Nanobody design against a Bradyrhizobium DUF6894 family protein

The surface this nanobody covers consists of a stretch of β-sheet and a neighbouring helix on its target, a DUF6894 family protein from an unclassified Bradyrhizobium. Every structure and binding effect described here comes from computation, not experiment.

Target: MPRYVFRIRQGTYSSDVHVDLADHDAAWHEGAKVCSDLIRDVVEDLKDSPEWRLEVSDEADEPLYLFRLTAETFKKE

Starting nanobody: QVQLQESGGGLVQPGGSLRLSCAASGSDLSKMANGWYRQPPGKQREWVATIIGPRIFLYADSVKGRFAISRDNAKNTVYLQMNDLKPEDTAVYYCNAGKSDRQSWGQGTQVTVSS

This is the structural model for those sequences.
């Protein structure tokens, strides 16, 4: 079963997760699931660390997918 | 430096259950992804389950519905509840935690499923 690397980053948070999935399409769907489940946990941090990202690569370290959640503030004091 | 210690392995009959524990010291497991991997006899180490944050749980297809990963942040310990065990679940089970390309691994705990 092919191995994929999910690289999750937000601010100083950094985590690499190695998973075994059937193919690239399975990797896309699993990445999307991570994003969907995570949204409730990251929204509080987006004000101070305004980009959360998940990068999916294959075992040759070729990038396949990038999922990003970002927030911007248009008002300044 | 993260130190990881697995426990809870043993010999069990098919259909049985075991709960593996992985106690961590030196780093806060809640700040990183935590996982369980296994190495069956004569095979490469394979991914079993991962927990990310408080509510993200990922499982290999071969264990979905039978295994459950969890973490107790107060005890800095990650668990693997294994139910409906099968002979093909026989392996040395490793927990891991870490950032980027610096992964920490425990020593492993043997799980043997045989009649």
């Amino acid at each position: 079963m092919p191995r994929y690397v999910f690289r999750i980053r937000q601010g100083t948070y950094s985590s690499d997760v190695h998973v075994d999935l059937a193919d690239h399409d399975a990797a896309w769907h699993e990445g999307a699931k991570v994003c969907s489940d995570l949204i409730r946990d990251v929204v509080e941090d987006l004000k101070d660390s305004p980009e959360w990202r998940l990068e999916v690569s294959d075992e040759a370290d070729e990038p396949l997918y990038l999922f990003r959640l970002t927030a911007e503030t248009f008002k300044k004091e | 430096q993260v130190q990881l210690q697995e426990s809870g392995g043993g010999l069990v009959q098919p259909g049985g259950s075991l709960r593996l524990s992985c106690a961590a010291s030196g780093s806060d497991l809640s700040k990183m992804a935590n996982g369980w991997y296994r190495q069956p006899p004569g095979k490469q180490r394979e991914w079993v389950a991962t927990i990310i944050g408080p509510r993200i749980f990922l499982y290999a297809d071969s264990v979905k519905g039978r295994f459950a990963i969890s973490r107790d942040n107060a005890k800095n310990t990650v668990y693997l509840q294994m139910n409906d065990l099968k002979p093909e679940d026989t392996a040395v089970y490793y927990c891991n935690a870490g950032k980027s390309d610096r992964q920490s691994w425990g020593q492993g705990t043997q799980v043997t499923v045989s009649s």

Residues are numbered sequentially along each chain, not by an antibody scheme. At the start, CDR1, CDR3 and the framework meet the target strand around S14 to D20, while CDR2 reaches across to the helix, from E30 to D41. Mutations are always in the binder, and each round modifies the working design, the best so far.

Round 1 makes K31R and M32I in CDR1 and R55L in CDR2. Interaction with the target is predicted to be strongly disfavoured. K31 and M32 only graze the target, whereas R55 forms a salt bridge with target D41 that leucine cannot make. No reliable pose emerges, so the cause stays uncertain.

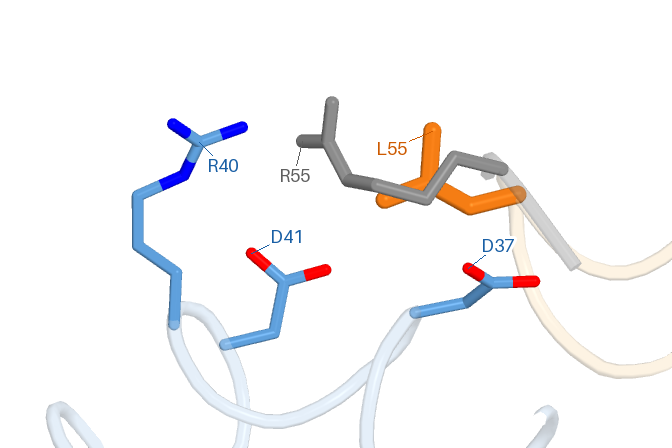
R55L near target D37, R40 and D41, with the old side chain gray, the new one orange and target residues blue. These views use one predicted model apiece and draw its polar contacts as dashes; the text counts only contacts that most of the models share.

Round 2 makes I52T, G98N and S100Y. My read is a probable large loss in affinity. I52 in CDR2 packs against target I8 and V17, and S100 in CDR3 hydrogen-bonds to target S14. Threonine offers less hydrophobic surface and tyrosine needs more room, but there is no dependable model to test either explanation.

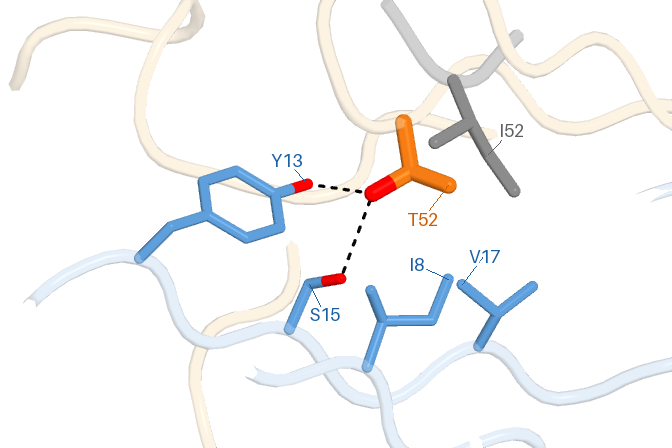
I52T with target I8, Y13, S15 and V17.

Round 3 makes A33G, R55I and F57L. Predicted binding deteriorates sharply. A33 in CDR1 and F57 in CDR2 bond through their backbones to target S15 and K33, respectively. The new residues could in principle keep those bonds, though isoleucine gives up the salt bridge at 55. The complex cannot be placed with confidence.

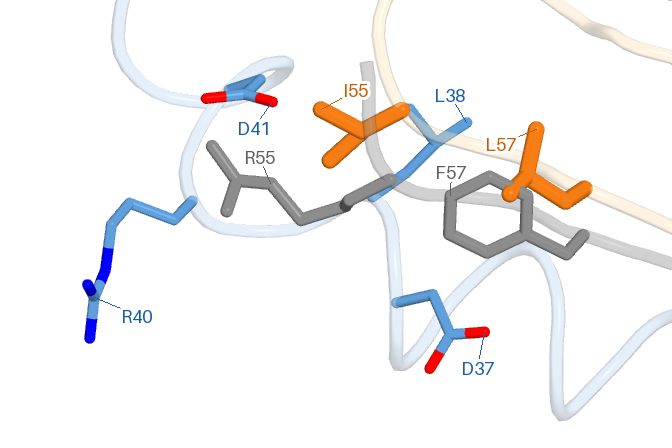
R55I and F57L with target D37, L38, R40 and D41.

Round 4 makes F57W, G98L and S100T. Computed affinity moves far downward. All three side chains grow, including two in CDR3 beside target S14 to D16. Crowding is possible, but no trustworthy pose shows it.

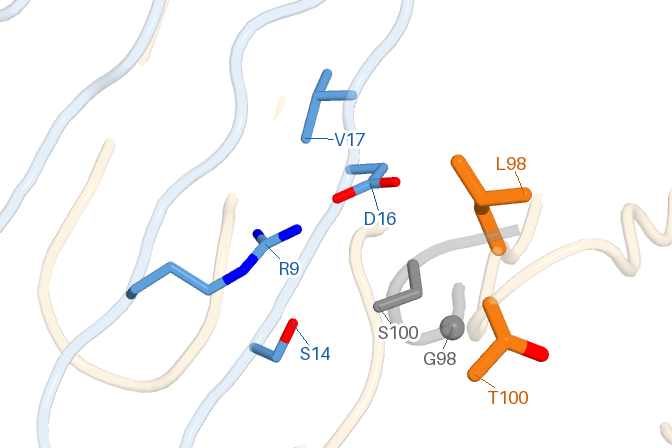
S100T and G98L with target R9, S14, D16 and V17.

Round 5 makes G53M and P54K in CDR2. The variant is expected to surpass the working design. G53 has no persistent contact, while methionine packs against target Y13 and W52 and bonds to Y13 through its backbone. K54 adds a backbone hydrogen bond to target D41, which proline only brushes. The flexible methionine probably fills unused space beside the aromatic rings. Both mutations are kept.

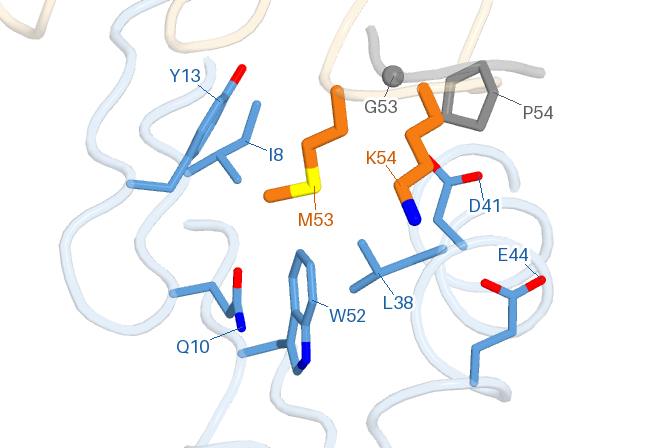
G53M and P54K with target I8, Q10, Y13, L38, D41, E44 and W52.

Round 6 makes L58N and G98V. The modelled interaction is heavily disfavoured. L58 in CDR2 rests on target E30 and V34, and the polar asparagine loses that packing, while V98 only skims the strand. Despite new contacts elsewhere, the framework loses its bonds to target H18 and R3 and its packing on V19. This suggests that position 58 helps seat the whole binder.

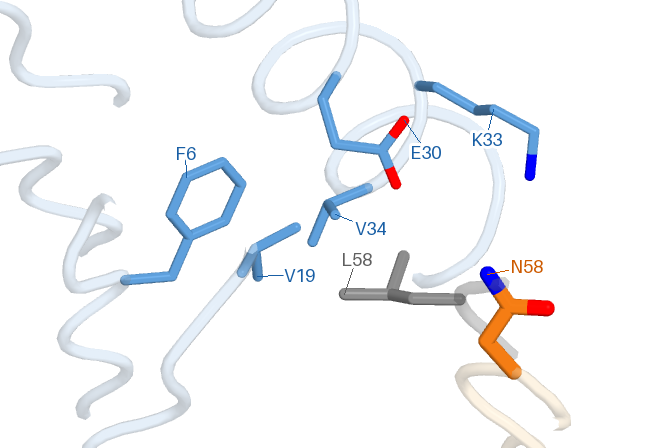
L58N with target F6, V19, E30, K33 and V34.

Round 7 makes A33Y and F57M. I read this as a likely steep drop in affinity. The backbone of A33 now bonds to target Y13, so a large ring may not fit this close to the strand. That remains a guess, as the variant has no convincing pose.

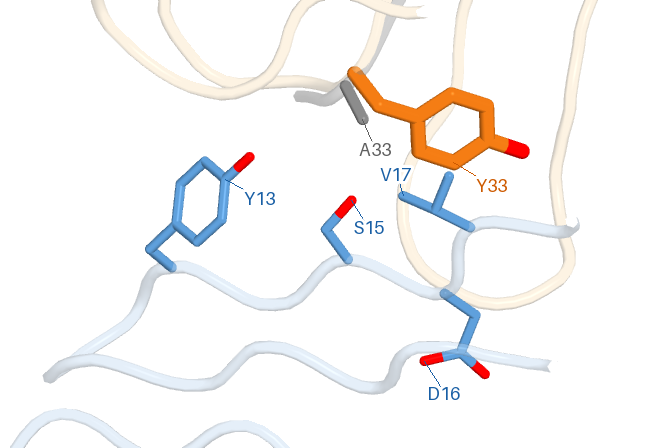
A33Y with target Y13, S15, D16 and V17.

Round 8 makes G98L and K99Y in CDR3. Predicted binding holds steady. L98 gains a backbone bond to target S15 and packs on V17, while Y99, like the lysine, hardly engages. CDR3 also adds bonds to target D16 and H18, but F57 loses its bond to K33, perhaps offsetting them. Position 98 can evidently accommodate leucine here. Neither mutation is kept.

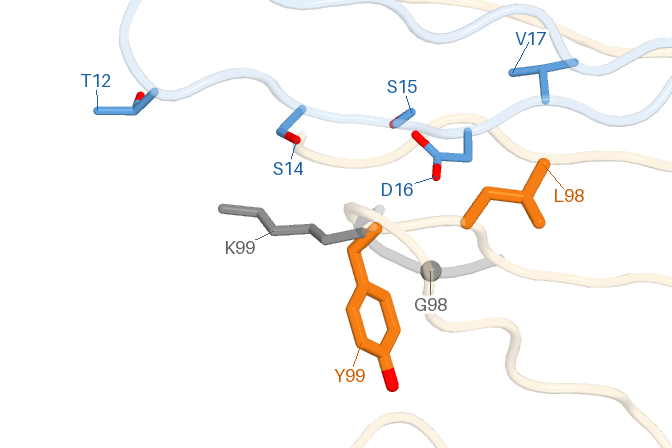
G98L and K99Y with target T12, S14, S15, D16 and V17.

Round 9 makes M53A and K54L. Computed affinity moves downward. Alanine loses methionine's hold on target Y13 and W52, and leucine loses the bond to D41. This undoes the contacts gained in round 5, supporting the pair's value without separating their contributions.

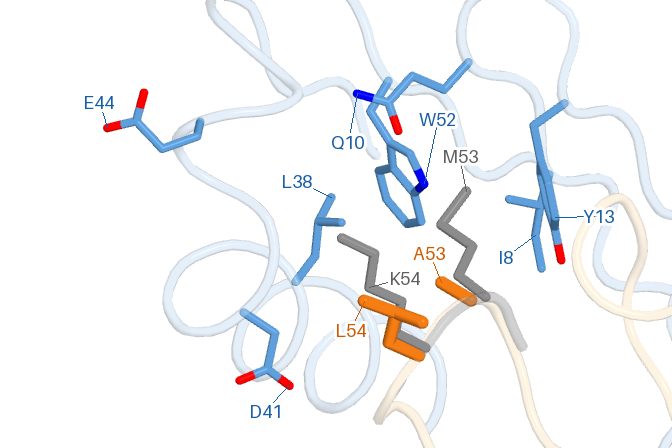
M53A and K54L with target I8, Q10, Y13, L38, D41, E44 and W52.

Round 10 makes I52M and K54P. The variant is expected to fall well short of the working design. M52 keeps target I8 but trades Y13 and V17 for V34. Proline packs on target D41 but loses the hydrogen bond, plausibly because it has no backbone NH to donate.

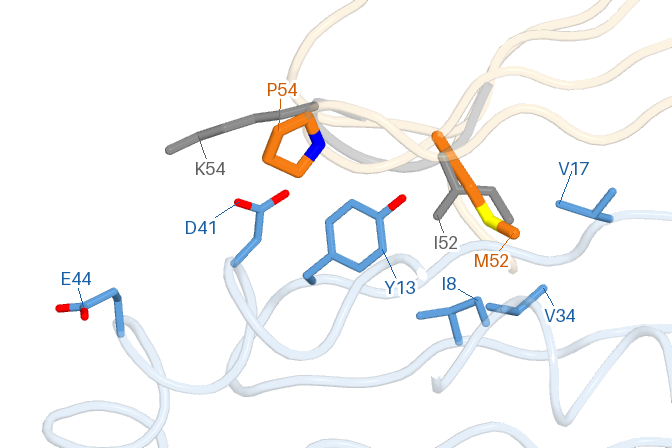
I52M and K54P with target I8, Y13, V17, V34, D41 and E44.

Round 11 makes I56V and G98S. Interaction with the target is predicted to be favoured. In CDR2, valine covers the same helix residues as isoleucine, target V34, D37 and L38. The S98 hydroxyl adds a bond to the backbone of target D16, where S100 also gains backbone pairing. A better-fastened CDR3 is the likelier explanation, and both mutations are carried forward.

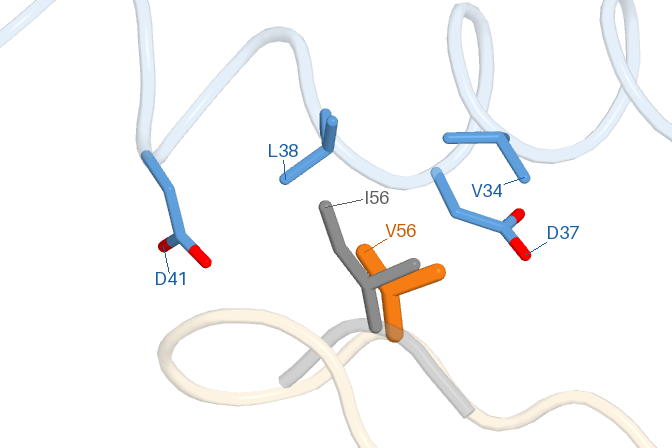
I56V with target V34, D37, L38 and D41.

Round 12 makes T50Q, R55K and V56T in CDR2. My read is that affinity probably falls. Q50 still packs on target V17, but K55 exchanges the D41 salt bridge for a backbone bond, and T56 keeps only L38 of valine's partners. Threonine is about the size of valine, so its polarity may be what suits this patch poorly.

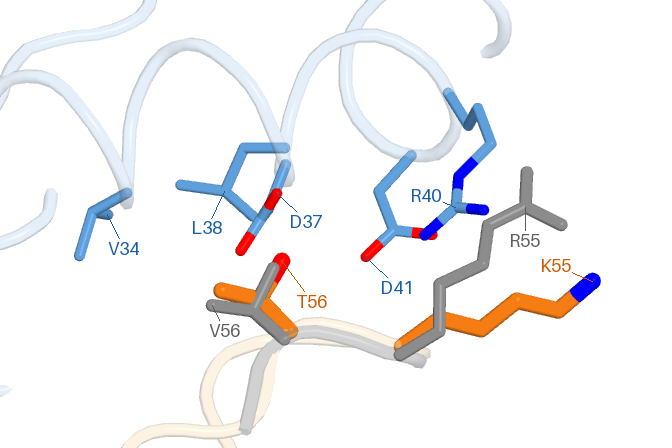
V56T and R55K with target V34, D37, L38, R40 and D41.

Round 13 makes S98T, S100D and Q103L in CDR3. Modelled binding deteriorates. T98 keeps serine's bond and adds one to target S15. However, D100 loses its backbone pairing with target D16, and L103 cannot replace glutamine's hydrogen bond to that residue. Aspartate may also be repelled by the acidic D16.

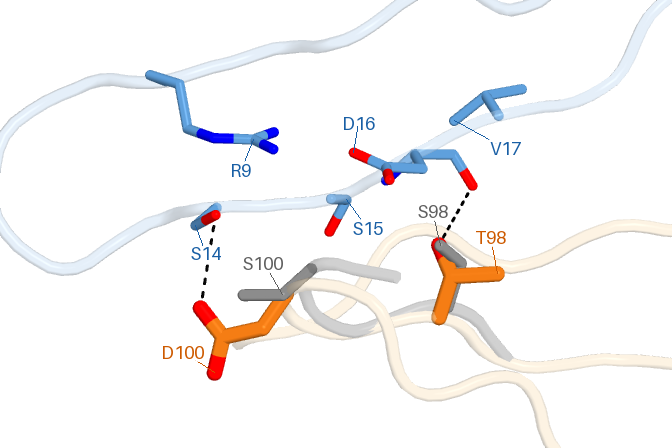
S100D and S98T with target R9, S14, S15, D16 and V17.

Round 14 makes S100D and Q103T. Predicted affinity moves downward. The same bonds to target D16 disappear with S98 intact, and A33 loses its bond to target Y13. Threonine is polar but probably too short to stand in for glutamine.

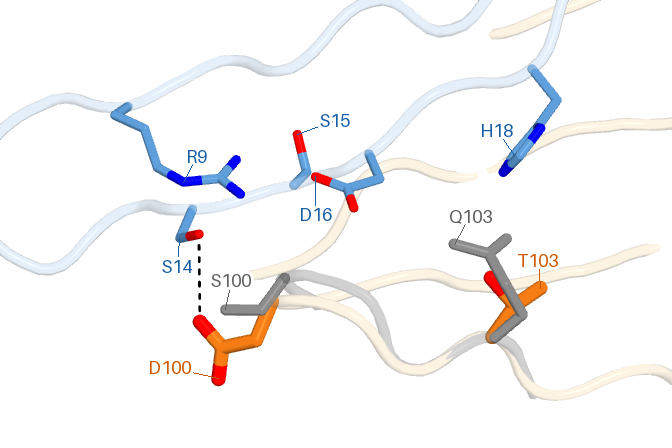
S100D and Q103T with target R9, S14, S15, D16 and H18.

Round 15 makes K54S and S100I. The variant is expected to bind far less well than the working design. K54 by now packs on target D41 and forms a salt bridge with E44, and serine does neither. I100 packs on target R9 and S14 but gives up the hydroxyl bond to S14 and the pairing with D16. Both ends of the interface lose polar contacts.

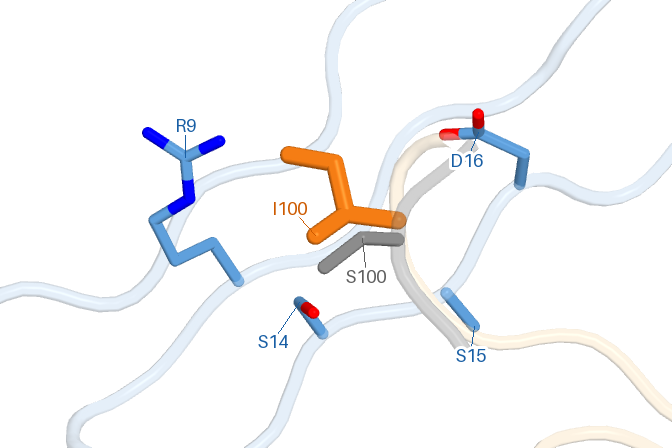
S100I with target R9, S14, S15 and D16.

Round 16 makes K31F and S100L. The computed interaction is disfavoured. F31, like lysine, only grazes target Y13. L100 preserves backbone pairing with target S14 and D16 but replaces serine's side-chain hydrogen bond with packing. Gains elsewhere do not compensate, which suggests that the hydroxyl matters.

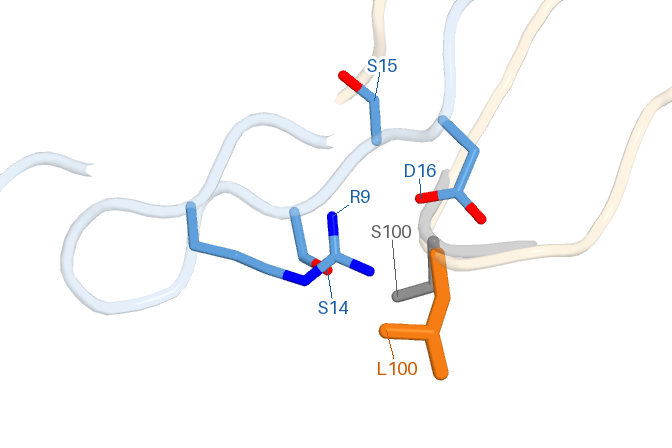
S100L with target R9, S14, S15 and D16.

Round 17 makes R55S, F57K and L58M. I read this as a probable gain in affinity. S55 gives up the salt bridge but hydrogen-bonds to target D41 through both backbone and side chain, and removes a positive charge beside target R40. M58 keeps target E30 and V34 and also reaches F6, while K57 loses the backbone bond to K33. Better packing and less repulsion may both contribute. All three mutations are kept.

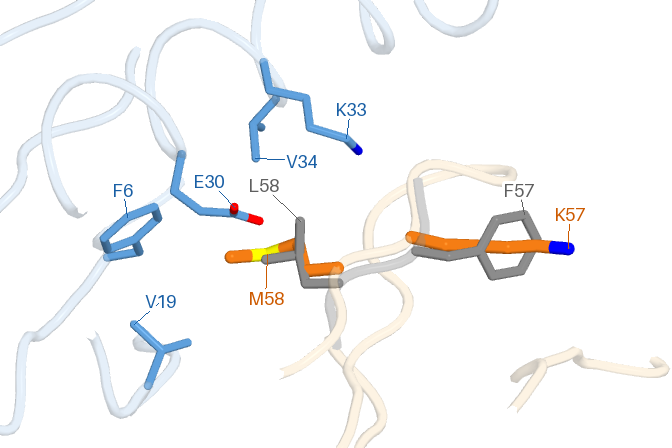
L58M and F57K with target F6, V19, E30, K33 and V34.

Round 18 makes I52Y and S98A. Predicted binding deteriorates. Y52 keeps target I8 and adds V34, but A98 loses serine's bonds to target S15 and D16. The missing hydroxyl is the more visible cost, though the larger ring may also fit poorly.

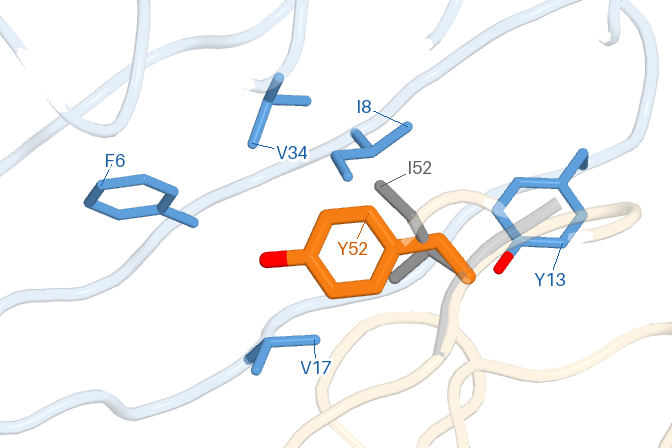
I52Y with target F6, I8, Y13, V17 and V34.

Round 19 makes A33V, K57P and K99W. Modelled affinity moves sharply downward. V33 packs on target S15 and V17 but loses the backbone bonds to Y13 and S15. W99 gains packing on target T12 to S14, and P57 remains marginal. Binder M32 and Y37 also lose their hydrogen bonds, suggesting that added bulk pushes the binder off the strand.

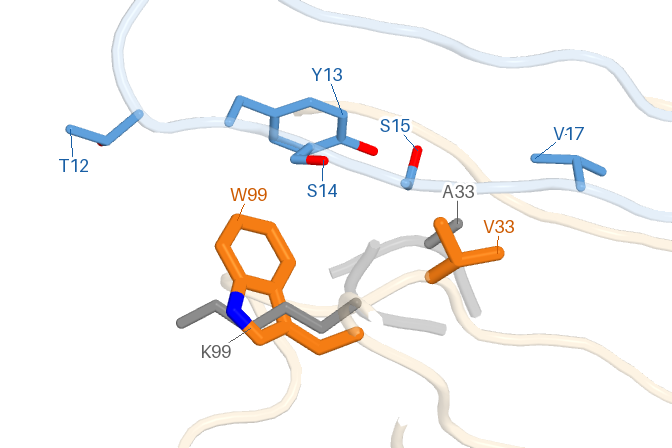
A33V and K99W with target T12, Y13, S14, S15 and V17.

The best design overall comes from round 17 and carries G53M, P54K, R55S, I56V, F57K, L58M and G98S. It is predicted to bind far better than the starting nanobody, with a confidently modelled interface.

Final nanobody: QVQLQESGGGLVQPGGSLRLSCAASGSDLSKMANGWYRQPPGKQREWVATIIMKSVKMYADSVKGRFAISRDNAKNTVYLQMNDLKPEDTAVYYCNASKSDRQSWGQGTQVTVSS

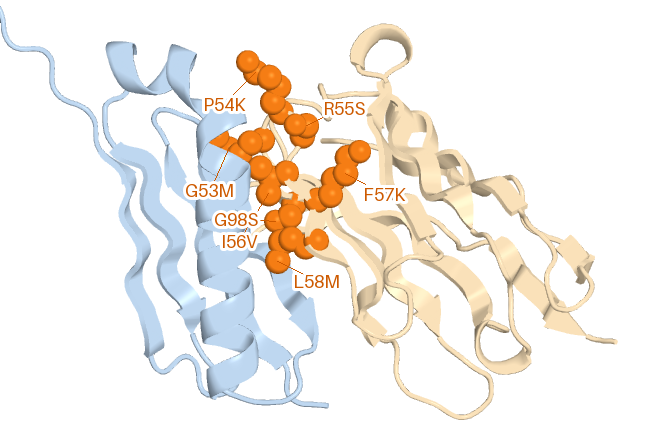
The final complex, with the target pale blue, the binder pale orange and side chains that differ from the start as orange spheres.

Along the target strand, the predictions favour hydrogen bonds from compact residues: A33 to target Y13 and S15, and serines at 98 and 100 to S14 through D16. The longer Q103 reaches the D16 backbone, while framework Y37 and W47 hold target H18 to D20.

In CDR2, they favour hydrophobic side chains of suitable size: I52 on target I8, M53 against Y13 and W52, V56 on V34 and L38, and M58 on F6 and V34. Near the acidic target D41, they favour lysine at 54 and a hydrogen-bonding serine at 55, where a salt bridge proves dispensable.

The predictions argue against replacing A33, I52 or S100, shortening 53, 54 or 103, putting polar residues at 56 or 58, and trading strand hydrogen bonds for bulk. Because every round combines mutations, these preferences at single positions remain inferences.